Designing a minibinder against an RRM domain-containing protein

The target was an RRM domain-containing protein from the melanogaster subgroup.

Target sequence: MPVNNISGIKLSSGPTHLRSRILVRNLPTCTRHELARLCIPFGEILGSLVLGNHGFIQFARESDAKTAIQILDQSIFKSKLILVSSASFRSLRENNITFGPAGGA

Starting binder sequence: SKISVEEAKQALEQFIDENFGSLDTSSLNEDEKDAIFDRAWQYMVELFRENFGEDDESALARLFLRAMALLIRLFDRQ

Here is the predicted structure of the unmutated complex.
Amino acid sequence: MPVNNISGIKLSSGPTHLRSRILVRNLPTCTRHELARLCIPFGEILGSLVLGNHGFIQFARESDAKTAIQILDQSIFKSKLILVSSASFRSLRENNITFGPAGGA
Amino acid sequence: SKISVEEAKQALEQFIDENFGSLDTSSLNEDEKDAIFDRAWQYMVELFRENFGEDDESALARLFLRAMALLIRLFDRQ
């Protein structure tokens, strides 16, 4: 069940649901448009971000994100093996995401 | 940019404190943590888009890492 209320605090349940967002790791140098182009075949994209060697794609639908993960995880993109998973808080925390020397400053 | 990265970090901390600072976080399950994370993510993206150039990778990375640190602190403060 979606959680949209915790202790009286309303949580978002809109189209930018986290389960529709993917994390791409070991991303080669590319623009957010190049990353989006890789992911367009899977469905409607609402946002694309590239941060160093990490990428995020916000799909409109969770099912499209799941398909993208299934197809793209451990695939080759621009001569590098990329890893694709859900952009859940647990996933981001467990992978100790940093963005190079400027991280945490 | 309309504000500095440090001012944006402060705005992000204030947003998290105001919206989630009074929560009892000891019983949150992963879906609830993800919902809170999504709220903070949405705010961070809007804050970035409103105040920085879309290609300012350094500012976005610093805001993202600040958001992660704040949420880890929020969820682990037991």

Every structure and every effect on binding described here was computed by a predictive model, and none was measured.

1. The first variant carried D31F and R62A, and computed binding went down, so the starting design remained the parent. Binder D31, in helix 2, had formed a salt bridge with target R19, whereas phenylalanine only grazed target V3. The neighbouring bridge from binder E30 to target R90 also disappeared. Position 62 in helix 3 had no lasting target contact in either form, so the lost charge pairs are the likelier cause.

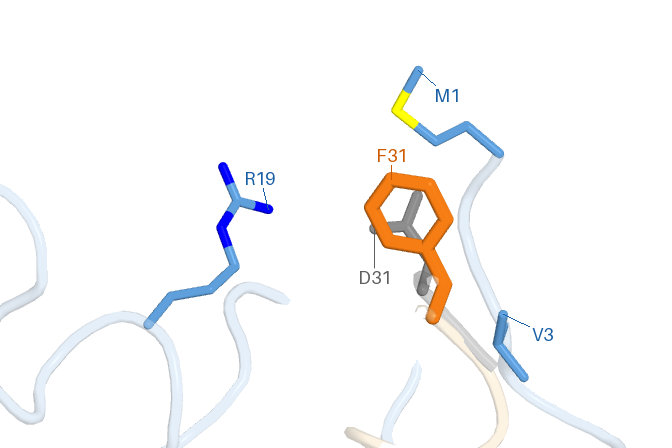
Binder mutation D31F near target V3 and R19, with the old side chain gray, the new one orange and target residues blue. Only one of the repeated predictions is pictured each time, with dashes for its possible hydrogen bonds; the text counts only contacts that most of the models share.

2. With E6P and D34Q, the binder was predicted to bind far more weakly and could not be placed reliably on the target. Binder D34 in helix 2 had rested against target L18 and S88 and hydrogen-bonded to the backbone of target F89. The longer, neutral glutamine may have spoiled that fit. Binder E6 lay outside the interface, but proline could have disturbed helix 1.

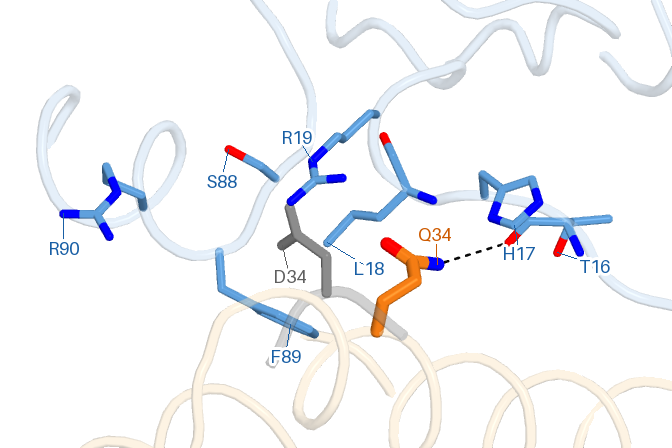
Binder mutation D34Q near target L18, S88 and F89.

3. Combining F37I with L65P gave a variant far inferior by the score, with no dependable binding arrangement. Binder F37 in helix 2 had nestled among target L18, S88, F89 and L92, while binder L65 in helix 3 had touched target F99. Isoleucine lacks the broad aromatic face, and proline breaks helical hydrogen bonding, so either could have been responsible.

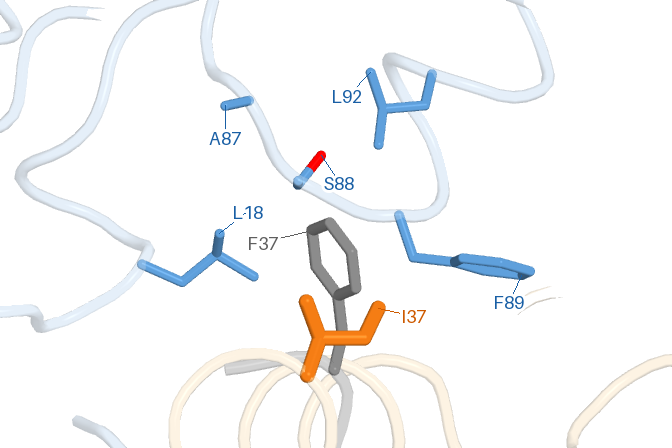
Binder mutation F37I among target L18, S88, F89 and L92.

4. A11R and D38E came next, and computed binding went up. Glutamate at position 38 in helix 2 kept the contact with target L18 and the salt bridge with target R21, and added a hydrogen bond to target T16, plausibly through its longer reach. Position 11 in helix 1 stayed off the interface. The binder also shifted, bringing its F48 onto target L11 and giving up some packing on target V3, I6 and I9. Both mutations entered the new parent, their separate contributions unknown.

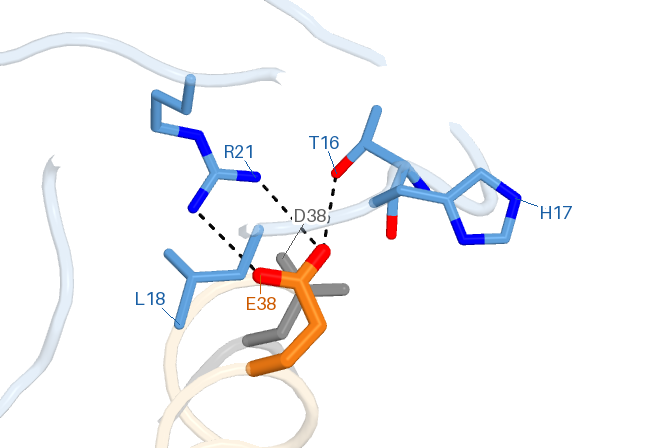
Binder mutation D38E near target T16, L18 and R21.

5. The variant with K33Q and E57M was superior by the score and became the parent. Binder Q33 in helix 2 brushed target F89, where lysine had made no regular contact. Methionine at position 57 in helix 3 still lay against target L51 but lacked glutamate's hydrogen bond to the backbone of target G52. The salt bridge from binder E54 to target R32 was lost too, so the contacts do not explain the gain.

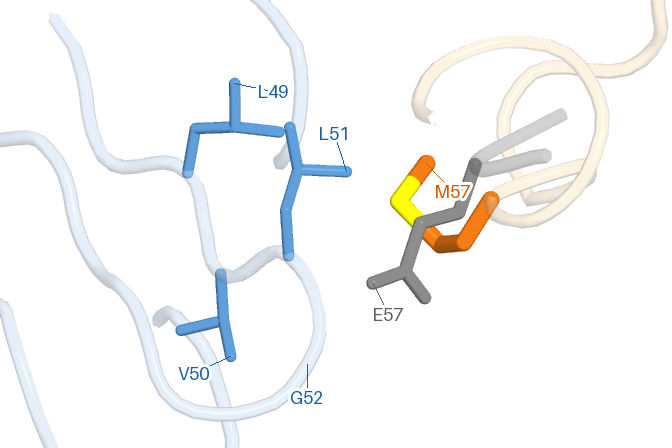
Binder mutation E57M near target L49, L51 and G52.

6. When W41T was paired with F75Y, computed binding went down sharply. Binder W41 in helix 2 had covered target R21 and F56, but the small threonine scarcely reached R21. The binder moved, and its E38 and Q42 lost their polar bonds to the target. Tyrosine at position 75 in helix 3 preserved the contact with target F89, which points to the missing tryptophan as the probable cause.

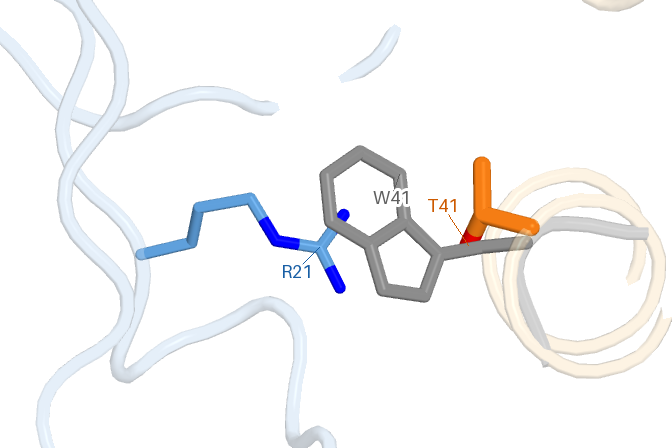
Binder mutation W41T beside target R21, with the parent laid onto the variant's pose.

7. M68W and I72W, both in helix 3, were far inferior by the score and yielded no trustworthy complex. In the parent, M68 had fitted against target F89, L92 and R93, and I72 against target R93. Two bulky rings one helical turn apart may have overcrowded this patch.

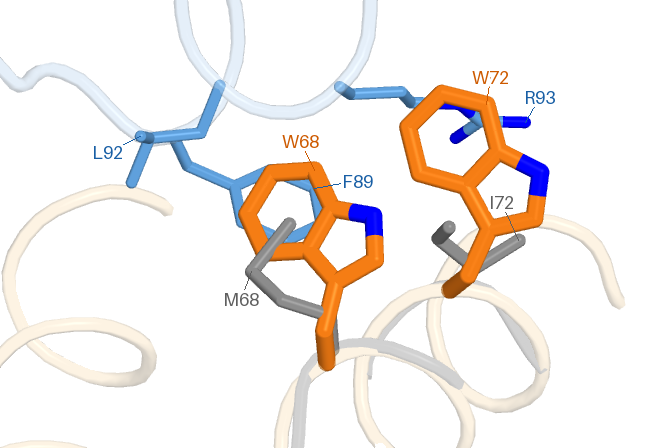
Binder mutations M68W and I72W, laid onto the parent's pose, near target F89, L92 and R93.

8. A variant bearing F37L and E46D in helix 2 was predicted to bind more weakly. Leucine kept the contacts with target L18 and F89 but did not reach target L92, and aspartate lost glutamate's faint touch on target S13. As in variant 3, an aliphatic side chain may have filled the space at position 37 less well than the ring.

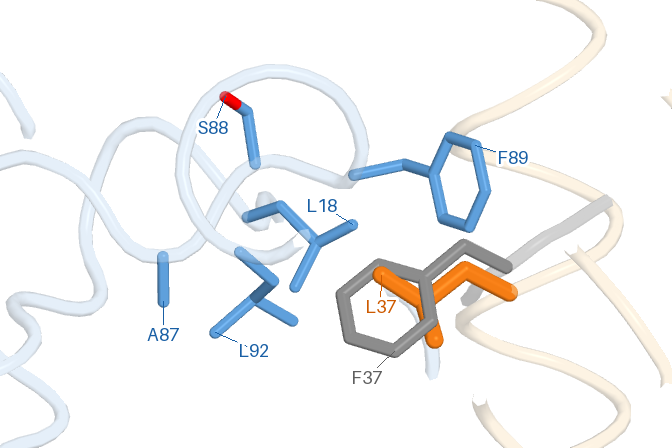
Binder mutation F37L among target L18, F89 and L92.

9. F37N together with W41L sent computed binding steeply down, leaving the binder's placement uncertain. The parent's two aromatic residues had between them covered target L18, R21, F56, F89 and L92. Replacing one with a small polar group and the other with a smaller hydrophobe probably removed much of the packing that helix 2 supplied.

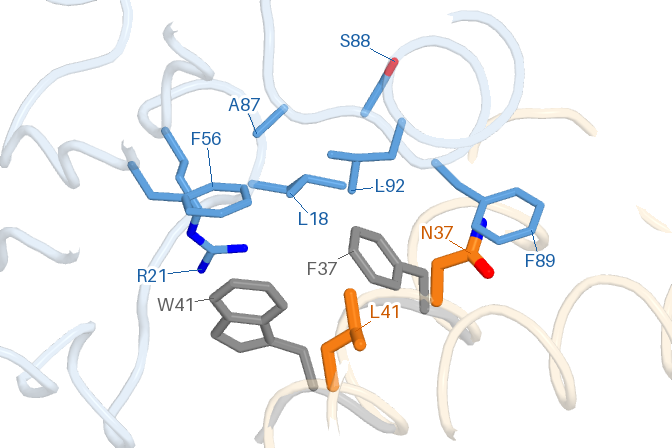
Binder mutations F37N and W41L, laid onto the parent's pose, near target L18, R21, F56, F89 and L92.

10. Q42N and the reversion M57E gave a variant predicted to bind more tightly, and it became the parent. In helix 2, Q42 had hydrogen-bonded to target T16; the shorter asparagine bonded to that residue's backbone and leaned on target P15. Binder position 57 left target L51, and its restored glutamate met target L11 and formed a salt bridge with target R32. The binder shifted, gaining a hydrogen bond from its E38 to target H17 while losing that residue's bonds to target T16 and R21 and the bridge from its D31 to target R19. Since opposite swaps at position 57 each accompanied a gain, glutamate's value there may depend on the pose.

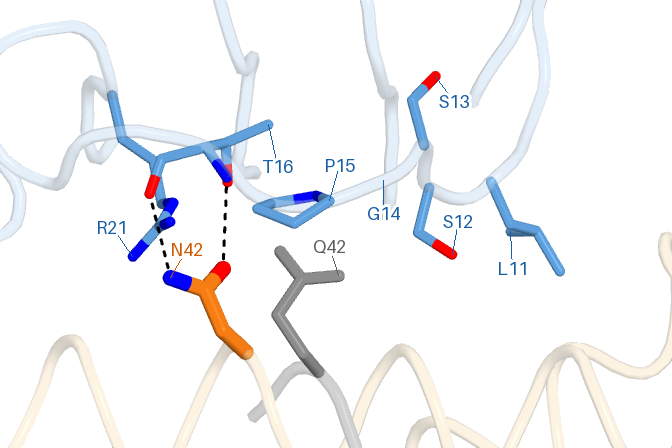
Binder mutation Q42N near target G14, P15 and T16.

11. The loop mutations E54V and D56G proved far inferior by the score. Both acidic residues had only skimmed target L11, and neither replacement held a contact. Those small losses hardly explain the result, but the binder also moved, and its N42 parted from target P15 and T16. The loop may help to position helices 2 and 3, a role that flexible glycine could undermine.

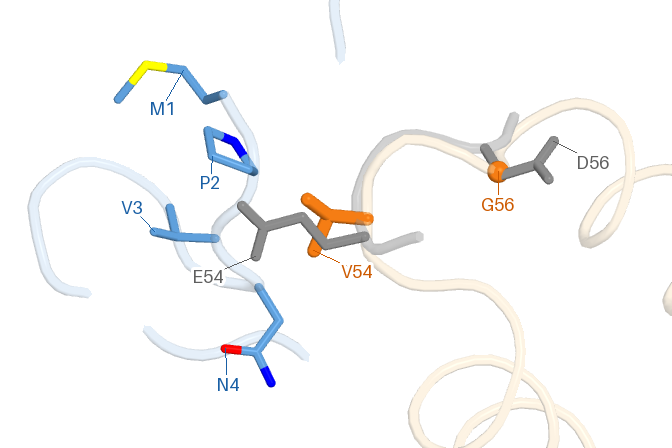
Binder mutations E54V and D56G with target M1, P2, V3 and N4, the parent laid onto the variant's pose.

12. After W41Q and N42L, computed binding went down a long way. Glutamine hydrogen-bonded to target R21 where tryptophan had packed against it. Leucine, whose side chain cannot hydrogen-bond, made only glancing contact with target T16, and the binder settled differently. A polar link to the arginine apparently could not make up for losing both the ring and asparagine's bond to the target backbone.

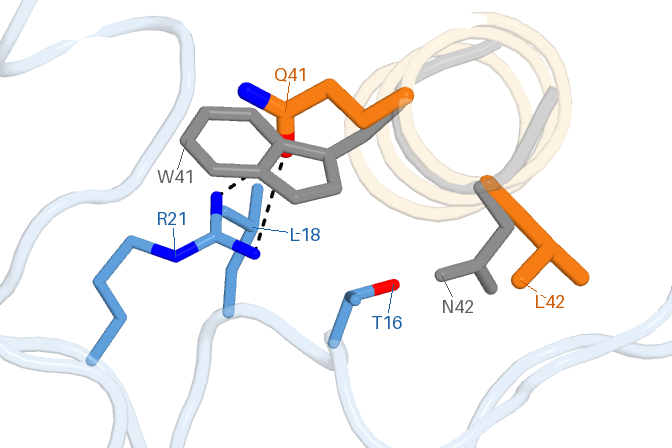
Binder mutations W41Q and N42L near target T16, L18 and R21, with the parent laid onto the variant's pose.

13. The W41K and V45T variant was predicted to bind much more weakly, and no convincing complex emerged. Lysine would put a positive charge where tryptophan had lain against target R21, which is itself positive. Threonine added a hydroxyl where binder V45, a turn further along helix 2, had touched target S12. Lost packing and charge repulsion are both plausible causes.

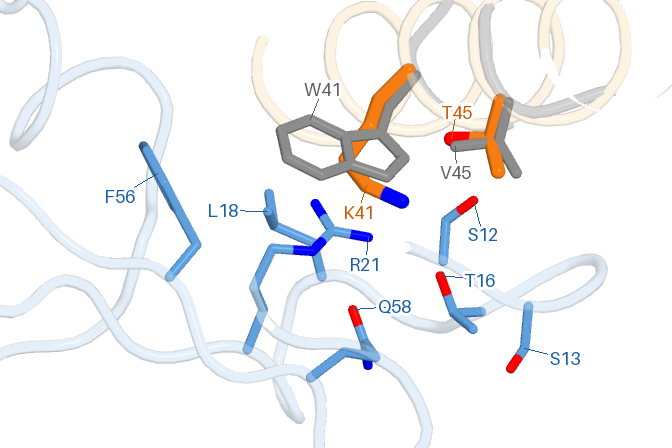
Binder mutations W41K and V45T, laid onto the parent's pose, near target S12, R21 and F56.

14. Introducing E30D and E57W made the binder far inferior by the score. Aspartate at position 30 in helix 2 kept the salt bridge with target R90 but no longer packed along it. Tryptophan at position 57 gave up target L11 and the salt bridge with target R32 for marginal contact with target V50 and L51. In this parent, glutamate's length and charge seem to have suited both sites.

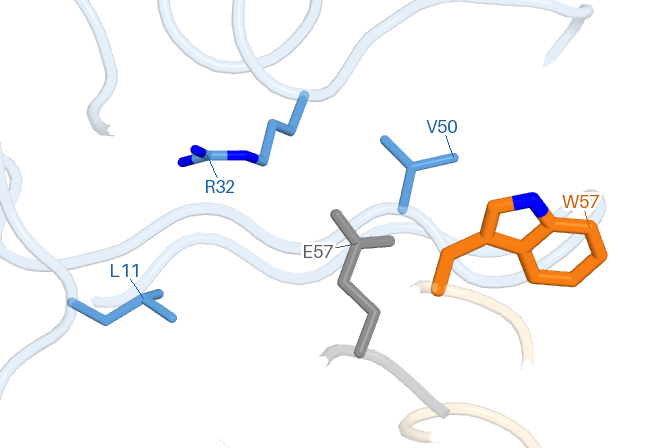
Binder mutation E57W near target L11, R32 and V50.

15. With F48M in helix 2 and L60M in helix 3, computed binding went down. Both original residues had pressed on target L11, and neither methionine did, although M60 retained the contact with target L49. Binder E38 and N42 also lost their hydrogen bonds to target H17 and T16, respectively. Holding L11 may therefore steady that whole stretch of the target's loop.

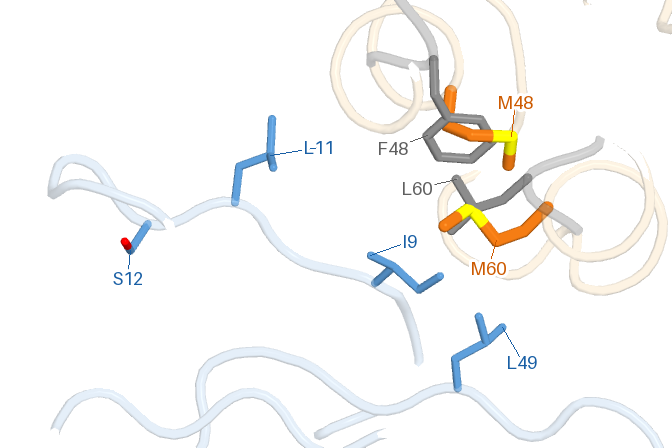
Binder mutations F48M and L60M near target L11 and L49.

16. W41F with D76Q was predicted to bind far more weakly. Phenylalanine still lay against target R21, but neutral glutamine in helix 3 lost aspartate's salt bridge with target R93. Binder F64 also exchanged target L92 for target L49. The lost charge pair, the smaller ring or both could account for the drop.

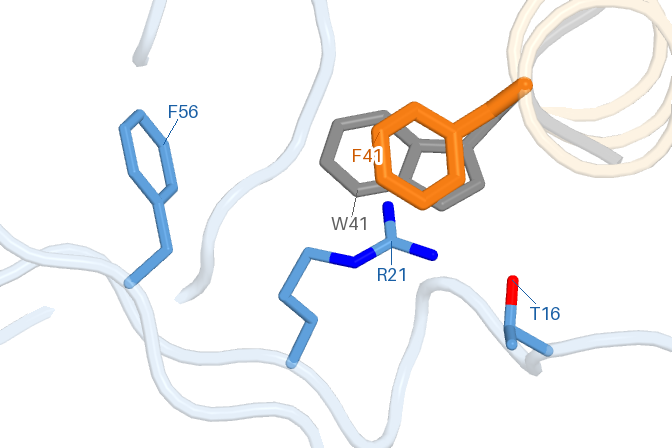
Binder mutation W41F near target T16, R21 and F56.

The best design overall was variant 10, which differed from the start by A11R, K33Q, D38E and Q42N, position 57 having returned to glutamate. It was far superior to the starting design by the score, and its interface was predicted with confidence.

Final binder sequence: SKISVEEAKQRLEQFIDENFGSLDTSSLNEDEQDAIFERAWNYMVELFRENFGEDDESALARLFLRAMALLIRLFDRQ

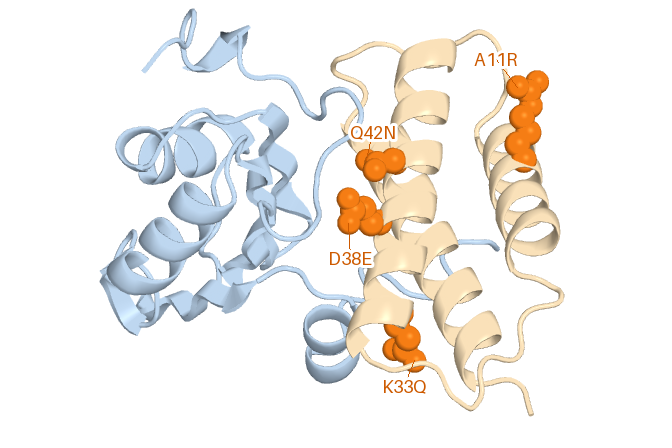
The final complex, with the target pale blue, the binder pale orange and the side chains of A11R, K33Q, D38E and Q42N as orange spheres.

Against this target, the predictions favor a binder with aromatic residues on helix 2: F37 against target L18, S88, F89 and L92, and W41 against target R21. Every variant that replaced either fared worse, though always with a second mutation present. Hydrophobic side chains extend this core, with binder F48 and L60 on target L11, and binder F64, L65, M68, L71 and F75 across the surface that includes target L51, F56, F89, L92 and F99.

Around the core, the predictions favor hydrogen-bonding side chains of suitable length: binder D34 for the backbone of target F89, binder E38 for target H17, and binder N42 for the backbone of target T16. They also favor acids facing the target's arginines, pairing binder E30 with target R90, binder D55 and E57 with target R32, and binder D76 with target R93. On the evidence of paired mutations, they disfavor shrinking the aromatic residues, removing those acids, placing proline in the helices, crowding positions 68 and 72 with tryptophan, and putting valine and glycine at loop positions 54 and 56.